Redesigning an antibody Fv against the cysteine protease Prp

A cysteine near the start of a helix was the most distinctive residue of this site on Prp, a ribosomal processing cysteine protease from Lachnospiraceae. The binder was an antibody Fv, numbered sequentially along each chain rather than by an antibody scheme. All structures and binding effects here were computed, and only experiments could confirm them.

Target: MIRVTVTKHHGTYTQLVCDGHAGFAEYGSDIVCAACSMLILNTINGLDAITHTKMDVQSEESGHIEVTFREELNDREMVLLDAMILGLTQVRKEYGNSYLKFYIKEV

Starting Fv: VH: QVQLVQSGAEVKKPGSSVKVSCKASGGSFSSFVLSWVRQAPGQGLEWMGGINAEFGTTNYAQKFQGRVTITADESTSTAYMELSSLRSEDTAVYYCARRIPFPIFMWALAVWGQGTMVTVSS VL: QSVLTQPPSVSGAPGQRVTISCTGGNSDEGGGLLGHWYQQLPGAAPKLLIYGNILRLSGVPDRFSGSQSGTSASLAITGLQADDEADYYCQSWDMELRGAFFGGGTQLTVL

The predicted pose of the binder on its target:
Amino acid sequence: MIRVTVTKHHGTYTQLVCDGHAGFAEYGSDIVCAACSMLILNTINGLDAITHTKMDVQSEESGHIEVTFREELNDREMVLLDAMILGLTQVRKEYGNSYLKFYIKEV
Amino acid sequence: QVQLVQSGAEVKKPGSSVKVSCKASGGSFSSFVLSWVRQAPGQGLEWMGGINAEFGTTNYAQKFQGRVTITADESTSTAYMELSSLRSEDTAVYYCARRIPFPIFMWALAVWGQGTMVTVSS
Amino acid sequence: QSVLTQPPSVSGAPGQRVTISCTGGNSDEGGGLLGHWYQQLPGAAPKLLIYGNILRLSGVPDRFSGSQSGTSASLAITGLQADDEADYYCQSWDMELRGAFFGGGTQLTVL
């Protein structure tokens, strides 16, 4: 199971936390896990390479990932994250909560 | 924490085979995707192949195809790499390493064994 | 067949910033290089520092950072220390080899 939590404060995202999971085949036969992996990685790399977002990224050997945005996100950065959230919402709707637990928290 | 402990150093003659073990602890072994990487003295890192412990599926680097066999035994939480038809050029330290379990498509090797020196000499 | 190219050596004085580049990999499958970075201290096994270009492992000092631009990935080390003297490897995935492959390594010297 993949768990993704996105934190908002006053309308902008401040943190992304992702937890890894077990039982993956080497060739990615688990399409839910493959889809979530690409959505999360593409967004984090896009924030780095395209928008040059000021963010702190922490990870564990377990596959736990924690991204904290140091400054309030601009419109371009918000669009990248909104696109990620749209994709994750669609994965959850198609395959159910048994595979992806996805939360948006307001603070 | 995941730990990988490898078997001890070996001295082998050309033409023989070696089988190195890698025992895992601190996690669910069936969830492991393991790689074998070697390093000749004074040289860089060279990926040899890997195994998904859950399904027993393997991938081998083309250079080693036909000489390397990677296996896993879930009952002992141990993976093995066997290299046959040894030559002096196979003298190296052999490492096992666990791929980061998430995200997938990432062949990042997060946890490494201590290495096993294999010396091939007459 | 993909090849990862690293400079054979880099050097810097204590307190300075150095960068190590990694160029190549299979970028035609959907974007830039996804690079992973390892430190190998003398006599030790490699240690993963950063994966997926920018994802730093817990316990790695924040003066180590990664970035990506096009088909290149970079490892930056700020506040250089004597203990950073090591070999550094980038690594990525090769679709033809169906597995991981490493750059040639970069020897970092702290002067």
């Amino acid at each position: 199971m993949i768990r993704v939590t996105v934190t908002k404060h006053h309308g902008t995202y401040t943190q992304l936390v992702c937890d890894g999971h077990a039982g993956f085949a080497e060739y990615g036969s688990d399409i839910v896990c493959a889809a979530c992996s690409m959505l999360i990685l593409n967004t984090i790399n896009g924030l780095d390479a395209i928008t040059h977002t000021k963010m702190d990224v922490q990870s564990e050997e377990s596959g736990h990932i924690e991204v904290t945005f140091r400054e309030e996100l601009n419109d371009r950065e918000m669009v990248l994250l909104d696109a990620m959230i749209l994709g994750l919402t669609q994965v959850r709707k198609e395959y159910g909560n048994s595979y992806l637990k996805f939360y948006i928290k307001e603070v | 924490q995941v730990q990988l402990v490898q078997s001890g150093a070996e001295v082998k003659k050309p033409g023989s085979s070696v089988k190195v073990s890698c025992k895992a602890s601190g996690g669910s072994f069936s969830s492991f995707v393991l790689s074998w990487v070697r390093q000749a003295p004074g040289q860089g890192l060279e990926w040899m192949g890997g195994i998904n412990a859950e399904f027993g599926t393997t991938n081998y680097a083309q250079k080693f195809q036909g000489r390397v066999t990677i296996t896993a035994d879930e009952s002992t939480s141990t993976a093995y790499m066997e290299l046959s038809s040894l030559r002096s050029e196979d003298t190296a330290v052999y490492y096992c390493a666990r791929r980061i379990p998430f995200p997938i498509f990432m062949w990042a090797l997060a946890v490494w064994g201590q290495g096993t020196m294999v010396t091939v000499s007459s | 067949q993909s090849v990862l190219t690293q400079p054979p050596s880099v050097s810097g004085a204590p307190g300075q910033r150095v960068t190590i580049s990694c160029t190549g990999g299979n970028s035609d499958e959907g974007g830039g290089l996804l690079g992973h970075w390892y430190q190998q201290l003398p006599g030790a096994a490699p240690k993963l520092l950063i994966y997926g270009n920018i994802l730093r492992l817990s316990g790695v000092p924040d003066r180590f950072s990664g970035s990506q631009s096009g088909t290149s990935a970079s490892l930056a080390i700020t506040g250089l220390q004597a203990d950073d003297e090591a070999d550094y490897y980038c690594q990525s995935w090769d679709m033809e080899l169906r597995g991981a492959f490493f750059g040639g390594g970069t020897q970092l010297t702290v002067l």

At the start, heavy-chain CDR-H3 lay against the helix carrying target C33, while light-chain CDR-L2 ran along the strand around target S59. Each candidate was compared with the parent, meaning the best design up to that point.

1. The substitution was F to Y at heavy-chain position 55, in CDR-H2, and predicted binding moved neither up nor down. The phenylalanine had rested on target A25, whereas the tyrosine only grazed target E26. One peripheral loop contact seemed about as useful as the other, and the parent stayed.

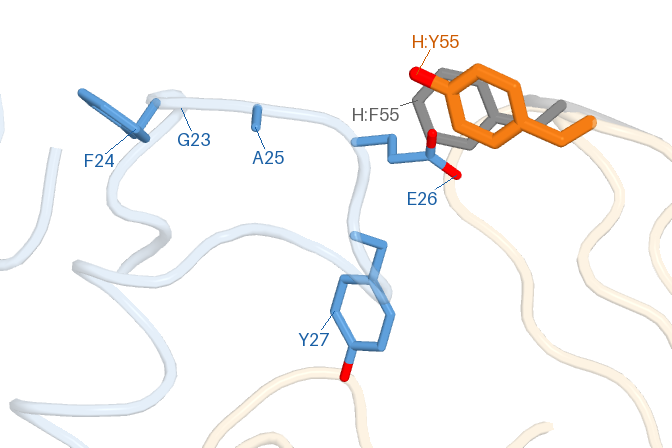
Heavy-chain F to Y at position 55 near target A25, E26 and Y27, with the old side chain gray, the new one orange and target residues blue. Each close-up shows one of several predicted models, with close polar atoms joined by dashes; the description keeps to bonds found in a majority of the models.

2. This candidate carried F to Y at heavy-chain position 105, in CDR-H3, and underperformed the parent in predicted binding. The phenylalanine had covered target A34 and M38, but the tyrosine could not be placed reliably. A hydroxyl may have been unwelcome on that nonpolar helix surface, though the uncertain placement left this a guess. It was dropped.

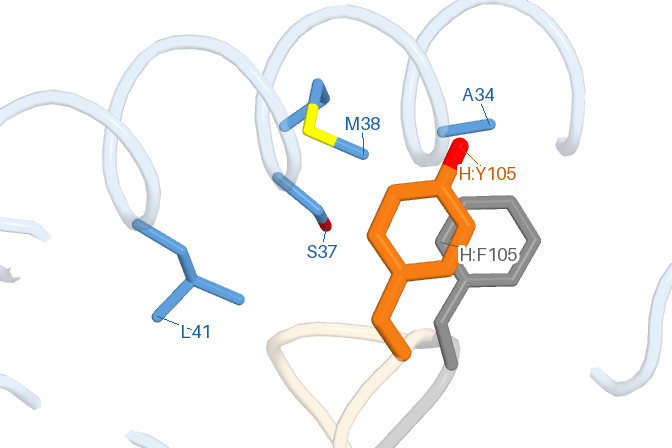
Heavy-chain F to Y at position 105, with target A34, S37, M38 and L41.

3. Here was the deal with S to R at heavy-chain position 30, in CDR-H1: it was predicted to bind about the same. Neither residue consistently reached the target, so the new charge had no evident partner. Some contacts elsewhere lapsed, including heavy-chain F55 with target A25, at no apparent cost. The parent was kept.

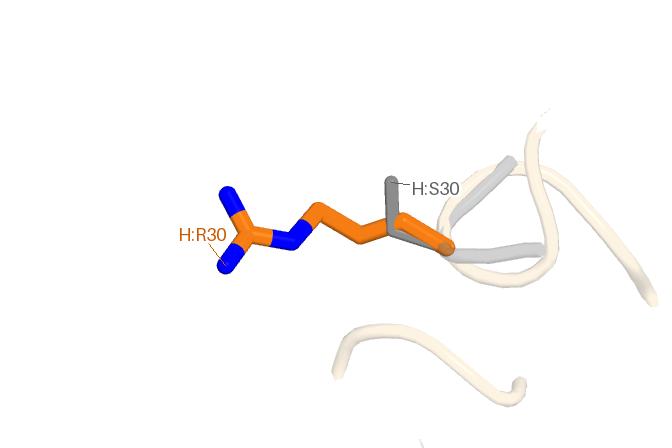
Heavy-chain S to R at position 30, with no target residue close enough to draw.

4. Once W to Q was introduced at heavy-chain position 107, the Fv was predicted to bind as before. Despite sitting in CDR-H3, the tryptophan had made no lasting target contact, and neither did the glutamine. That probably explained why losing so large a ring mattered little in this parent, which remained in place.

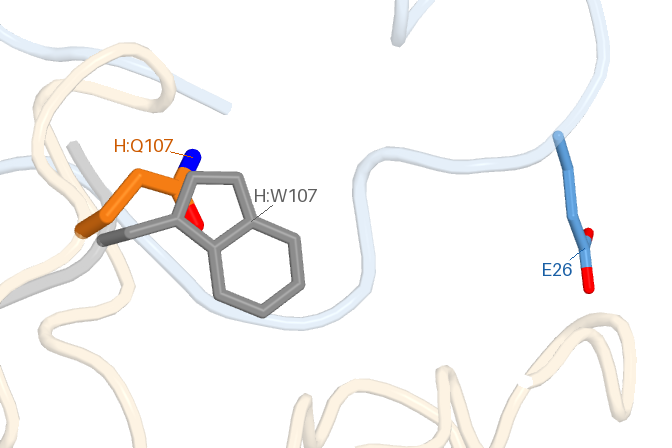
Heavy-chain W to Q at position 107, with target E26.

5. With heavy-chain S to D at position 31, F to Y at 55 and I to E at 104, plus light-chain G to Y at 32, the predicted hold tightened. Heavy-chain I104 had touched target F24, C33 and A34. The glutamate kept the latter two and the backbone hydrogen bond to target S37, while adding hydrogen bonds to target Y27 and the backbone of G28. A carboxylate suits a loop that offers backbone NH groups.

In CDR-L1, light-chain Y32 reached a helix the glycine had not, hydrogen bonding to target N42 and leaning on N45. Heavy-chain Y55 settled against target E26, which also gained a hydrogen bond from heavy-chain T57, while heavy-chain D31 stayed clear of the target. Heavy-chain E104 and light-chain Y32 were plausible contributors, but neither was isolated. All four substitutions entered the new parent.

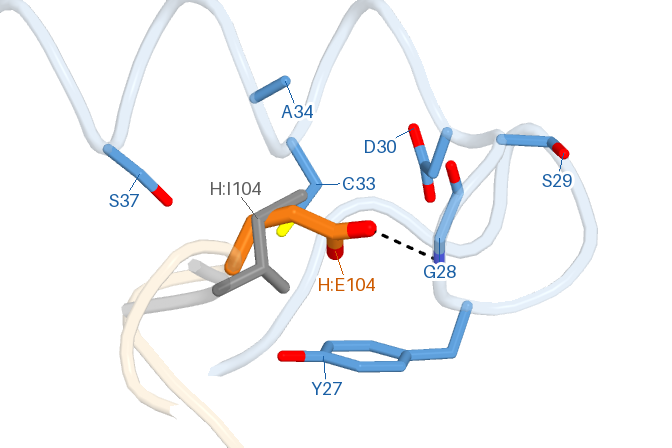
Heavy-chain I to E at position 104, with target Y27, G28, C33, A34 and S37.

6. Next came V to T at heavy-chain position 111, which neither raised nor lowered predicted affinity. The valine had leaned on target E61, and the similarly shaped threonine hydrogen bonded to it. Such a bond may only have replaced one with water, so the valine stayed.

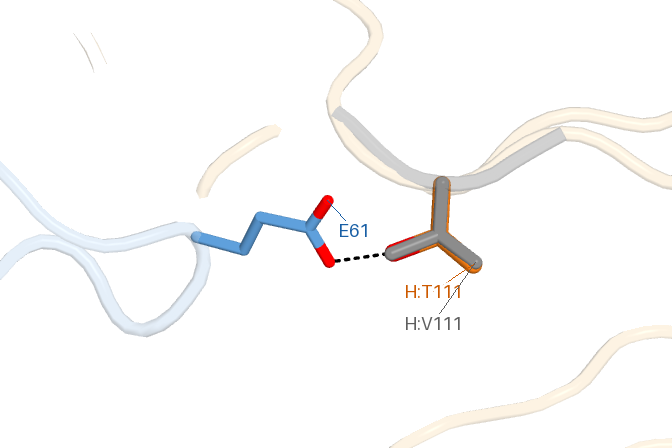
Heavy-chain V to T at position 111, with target E61.

7. The substitutions were P to E at heavy-chain position 101 and L to A at light-chain position 57, and predicted binding went sharply down. The proline had sat against target S62 and the leucine against target E60 and E61; both replacements merely brushed that loop. Heavy-chain F102 also shifted away from target I2. Placing an acid near an acidic loop, freeing the proline's backbone and shortening the leucine could each have hurt. Neither substitution was kept.

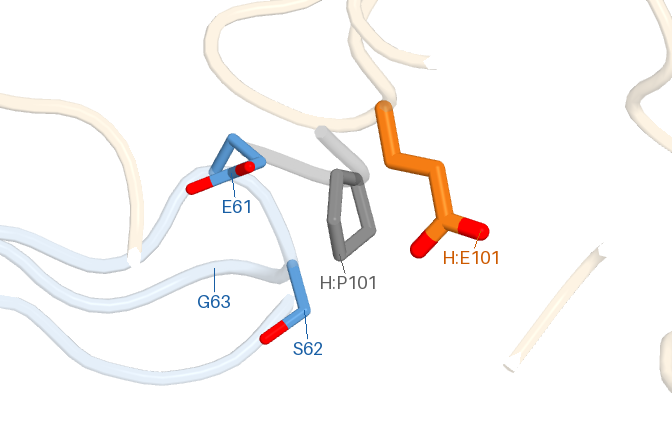
Heavy-chain P to E at position 101, with target E61, S62 and G63.

8. This candidate combined M to I at heavy-chain position 106 with L to M at light-chain position 57, and outperformed the parent in predicted binding. The isoleucine took over the contact with target L41. The flexible methionine lay along target S59 as well as E60 and E61, and light-chain R56 traded a hydrogen bond to target S59 for backbone pairing with target V57. A closer fit along the strand was one possible reason, but the two effects could not be separated. Both were carried forward.

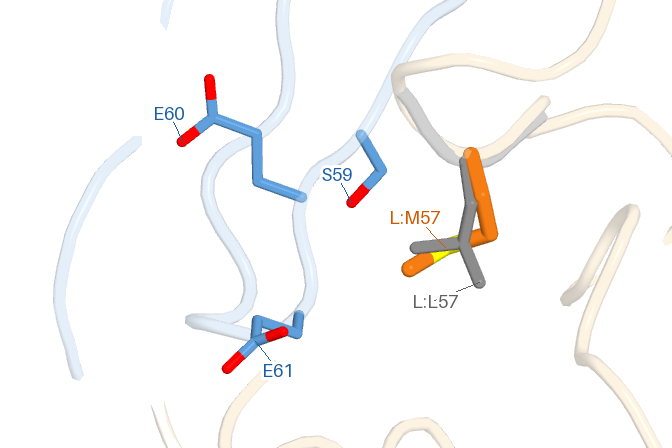
Light-chain L to M at position 57, with target S59, E60 and E61.

9. The story with L to I at light-chain position 55 was that it bound better, as modelled. The leucine had touched target V57 and I65, while the isoleucine touched target V57 and S59, and neighboring light-chain R56 gained a salt bridge to target D56. Beta-branched residues favor an extended backbone, which may have helped CDR-L2 lie against the strand. This became the parent.

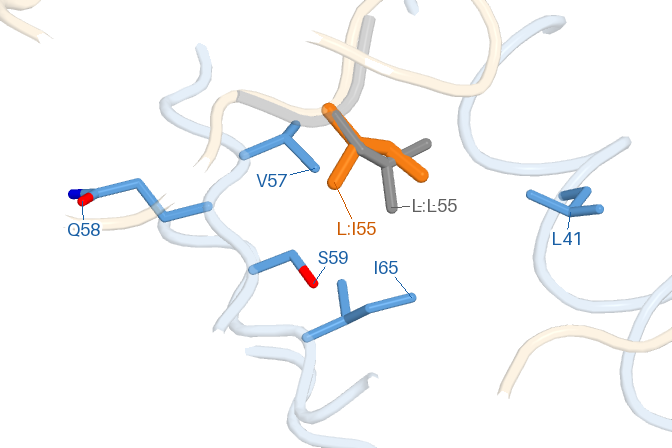
Light-chain L to I at position 55, with target V57, S59 and I65.

10. Once R to Y was made at light-chain position 56, predicted binding stayed where it had been. The salt bridge to target D56 disappeared, but the backbone hydrogen bonds to target V57 and S59 survived. This suggested that the position worked mainly through its backbone. The parent kept its arginine.

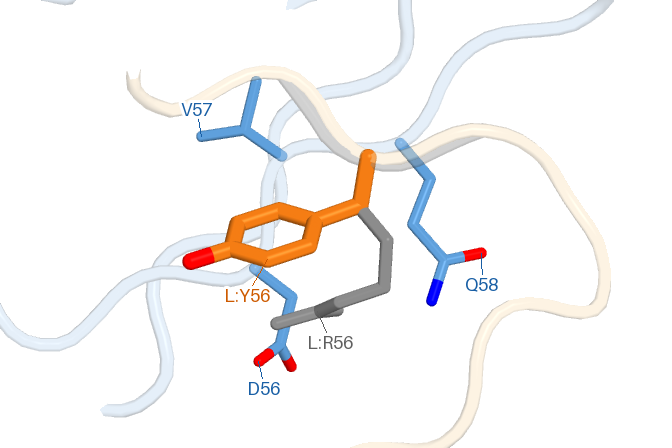
Light-chain R to Y at position 56, with target D56, V57 and Q58.

11. With heavy-chain N to Y at position 52 and F to K at 102, plus light-chain R to K at 56 and S to N at 58, the predicted hold loosened greatly. Heavy-chain F102 had occupied a largely nonpolar pocket formed by target I2, G20, C33 and I65. The lysine left most of it for a salt bridge to target D19 and a hydrogen bond to the backbone of target G20.

Heavy-chain Y52 gained contact with target Y27. Both light-chain replacements preserved backbone pairing, but lost the salt bridge to target D56 and the hydrogen bond to target E60, respectively. The vacated pocket was the likeliest problem, although four simultaneous substitutions prevented a firm assignment. All were discarded.

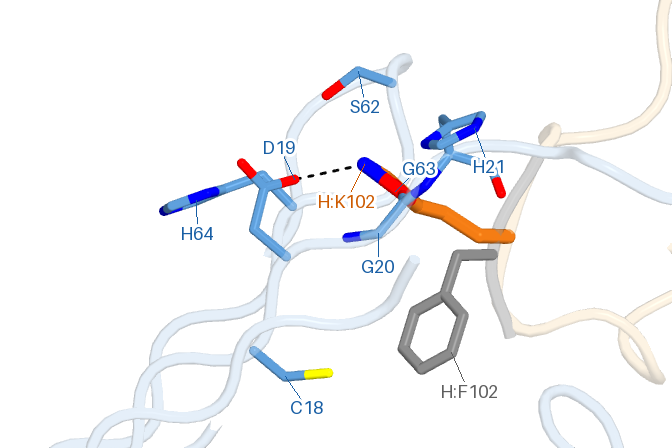
Heavy-chain F to K at position 102, with target C18, D19, G20 and G63.

12. Next came E to S at heavy-chain position 104 with I to H at light-chain position 54, which lowered predicted affinity a great deal. The serine hydrogen bonded to target S37 and still touched C33, but lost target Y27, G28 and A34, presumably for lack of reach. The histidine hydrogen bonded to target N45 while giving up the isoleucine's nonpolar contact with target I44. Either loss could have mattered, and the parent stood.

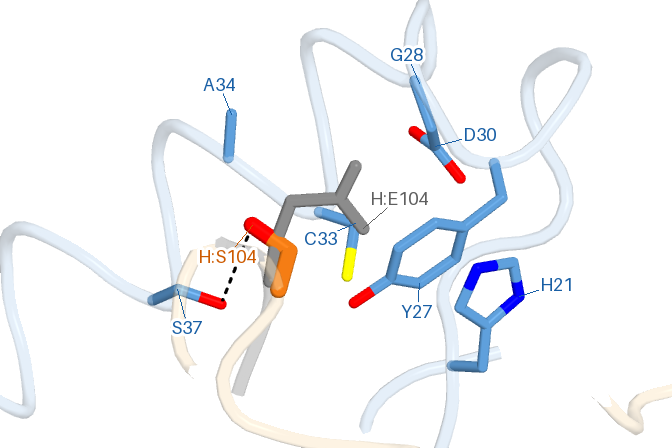
Heavy-chain E to S at position 104, with target Y27, G28, C33, A34 and S37.

13. The substitutions were F to S at heavy-chain position 102 and I back to L at light-chain position 55, and predicted binding fell steeply. The serine hydrogen bonded to the backbone of target G20 but abandoned target I2, C33 and I65. The leucine returned from target S59 to I65, and CDR-L2 lost its polar links to target D56 and E60. The pocket and the strand both appeared to suffer, and neither substitution was retained.

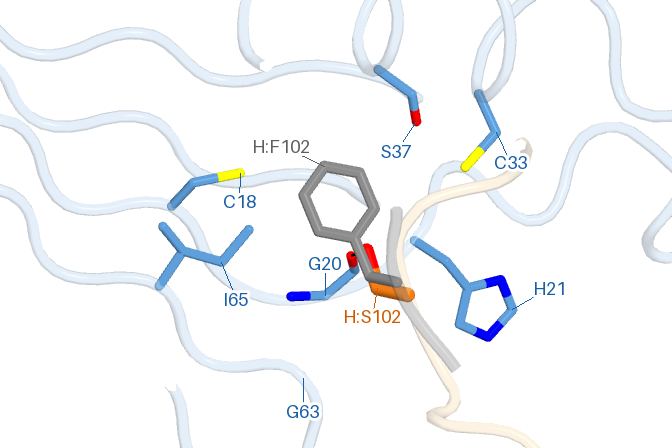
Heavy-chain F to S at position 102, with target G20, C33, S37 and I65.

14. This candidate carried P to T at heavy-chain position 101 and fell short of the parent in predicted binding. Threonine replaced the proline's close fit against target S62 with a hydrogen bond to that residue's backbone. The contacts alone did not explain the loss. Proline may have held CDR-H3 in shape, which would also fit the glutamate in candidate 7. The proline stayed.

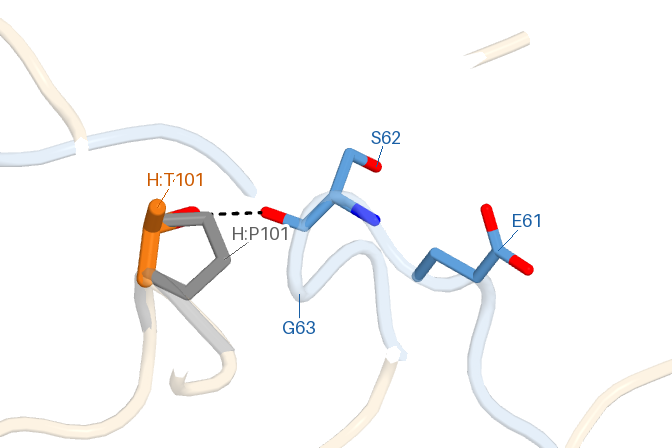
Heavy-chain P to T at position 101, with target E61, S62 and G63.

15. Here was the deal with heavy-chain Y to H at position 55 and E to H at 104, plus light-chain I to A at 55 and M to Q at 57: modelled binding was far worse. Heavy-chain H55 left target E26 and only skimmed D30. Heavy-chain H104 retained target C33, A34 and S37 but lost Y27 and G28. Light-chain A55 scarcely reached the strand, and light-chain Q57 exchanged contact with target E61 for a hydrogen bond to target S59. Other heavy-chain contacts with target E26 and Y27 went too, so the damage seemed widely spread. The set was rejected.

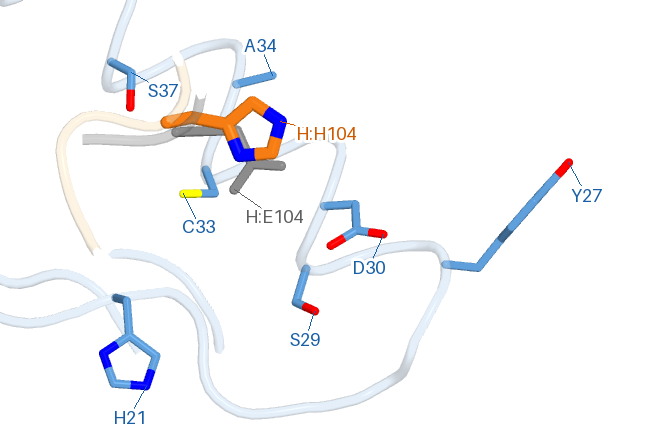
Heavy-chain E to H at position 104, with target Y27, D30, C33, A34 and S37.

16. Once F to S at heavy-chain position 102 was made by itself, the Fv was predicted to bind more loosely. The serine touched only target G63, leaving the pocket around target I2 and I65 without its ring. This isolated a cost for losing the phenylalanine. The drop was smaller than in candidate 13, suggesting that the light-chain leucine had added to that loss. The parent was unchanged.

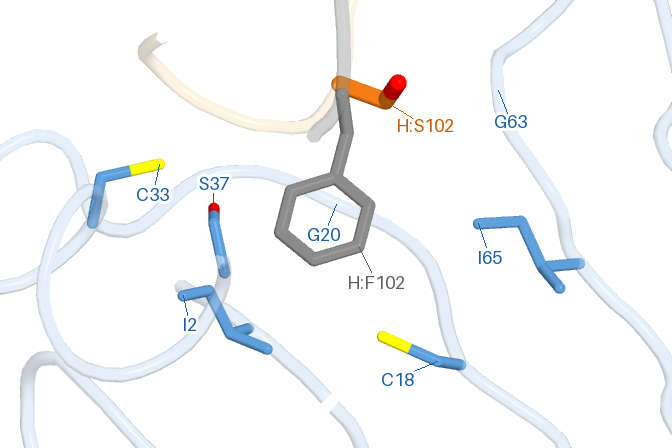
Heavy-chain F to S at position 102, with target I2, G20, C33, G63 and I65.

17. With P to M at heavy-chain position 103, the predicted hold tightened. The proline had lain against target S37, L41 and I65. The methionine kept target S37 and extended to I2, C33 and C36, while heavy-chain F102 relinquished target C33. A long, flexible, nonpolar side chain probably filled the space around the cysteines better. This candidate became the parent.

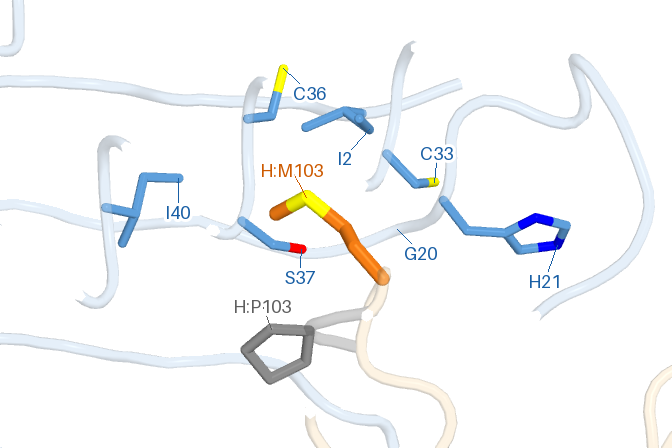
Heavy-chain P to M at position 103, with target I2, C33, C36 and S37.

18. Next came heavy-chain E to F at position 104 and F to R at 105, which lowered predicted affinity severely. The new phenylalanine touched target G28, C33 and A34 but lost the glutamate's hydrogen bonds to target G28, D30 and S37. The arginine found no stable contact where the old ring had covered target A34, S37 and M38. Light-chain Y32 also lost target N42 and N45. Each position seemed to have received the chemistry better suited to its neighbor, and both substitutions were dropped.

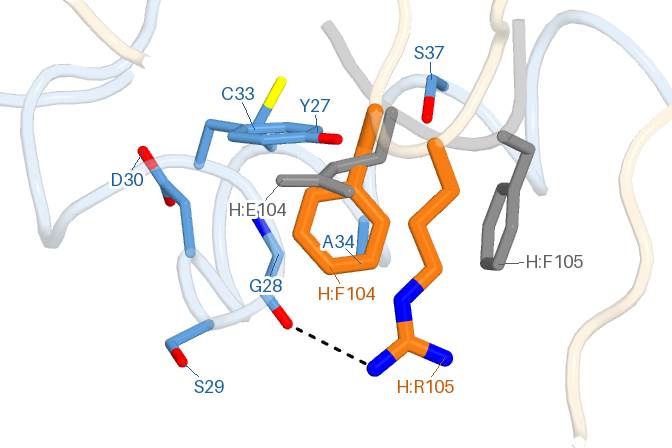
Heavy-chain E to F at position 104 and F to R at 105, with target G28, D30, C33, A34 and S37.

The best design overall was candidate 17, predicted to bind far better than the start, with a confidently modelled interface. It carried heavy-chain D31, Y55, M103, E104 and I106, and light-chain Y32, I55 and M57.

Final Fv: VH: QVQLVQSGAEVKKPGSSVKVSCKASGGSFSDFVLSWVRQAPGQGLEWMGGINAEYGTTNYAQKFQGRVTITADESTSTAYMELSSLRSEDTAVYYCARRIPFMEFIWALAVWGQGTMVTVSS VL: QSVLTQPPSVSGAPGQRVTISCTGGNSDEGGYLLGHWYQQLPGAAPKLLIYGNIIRMSGVPDRFSGSQSGTSASLAITGLQADDEADYYCQSWDMELRGAFFGGGTQLTVL

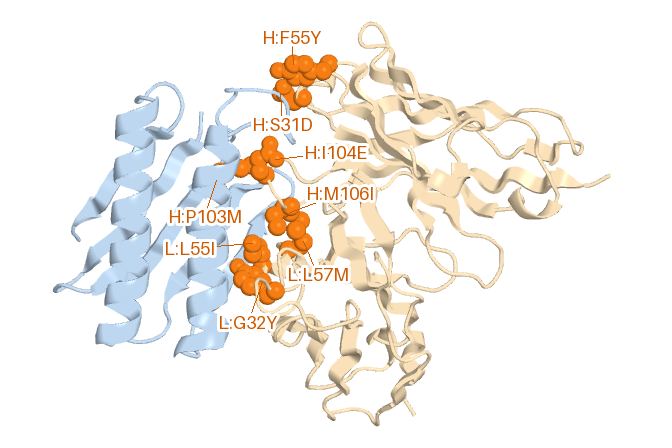
The final complex, with the target pale blue, the binder pale orange and side chains that differ from the start as orange spheres.

For this target, the predictions favored a nonpolar CDR-H3 core. That meant heavy-chain M103 reaching target I2, C33 and C36, heavy-chain F102 finishing against target L41 and I65, and heavy-chain F105 covering target A34 and M38, with heavy-chain P101 retained. At heavy-chain position 104 they favored glutamate bonding to the target backbone at G28 and D30, although that position was never varied alone.

On the light chain, they favored CDR-L2 backbone pairing with target V57 and S59, supported by isoleucine at position 55. Light-chain Y32, I54 and M57 and heavy-chain I106 belonged to the favored design, but their individual worth remained unresolved. Heavy-chain position 111 and light-chain position 56 tolerated the replacements tried alone.

What the predictions disfavored was putting small, polar or charged side chains at heavy-chain positions 101, 102 and 105. At 101 and 102, even a new hydrogen bond or salt bridge did not appear to repay the loss of a well-fitted nonpolar ring.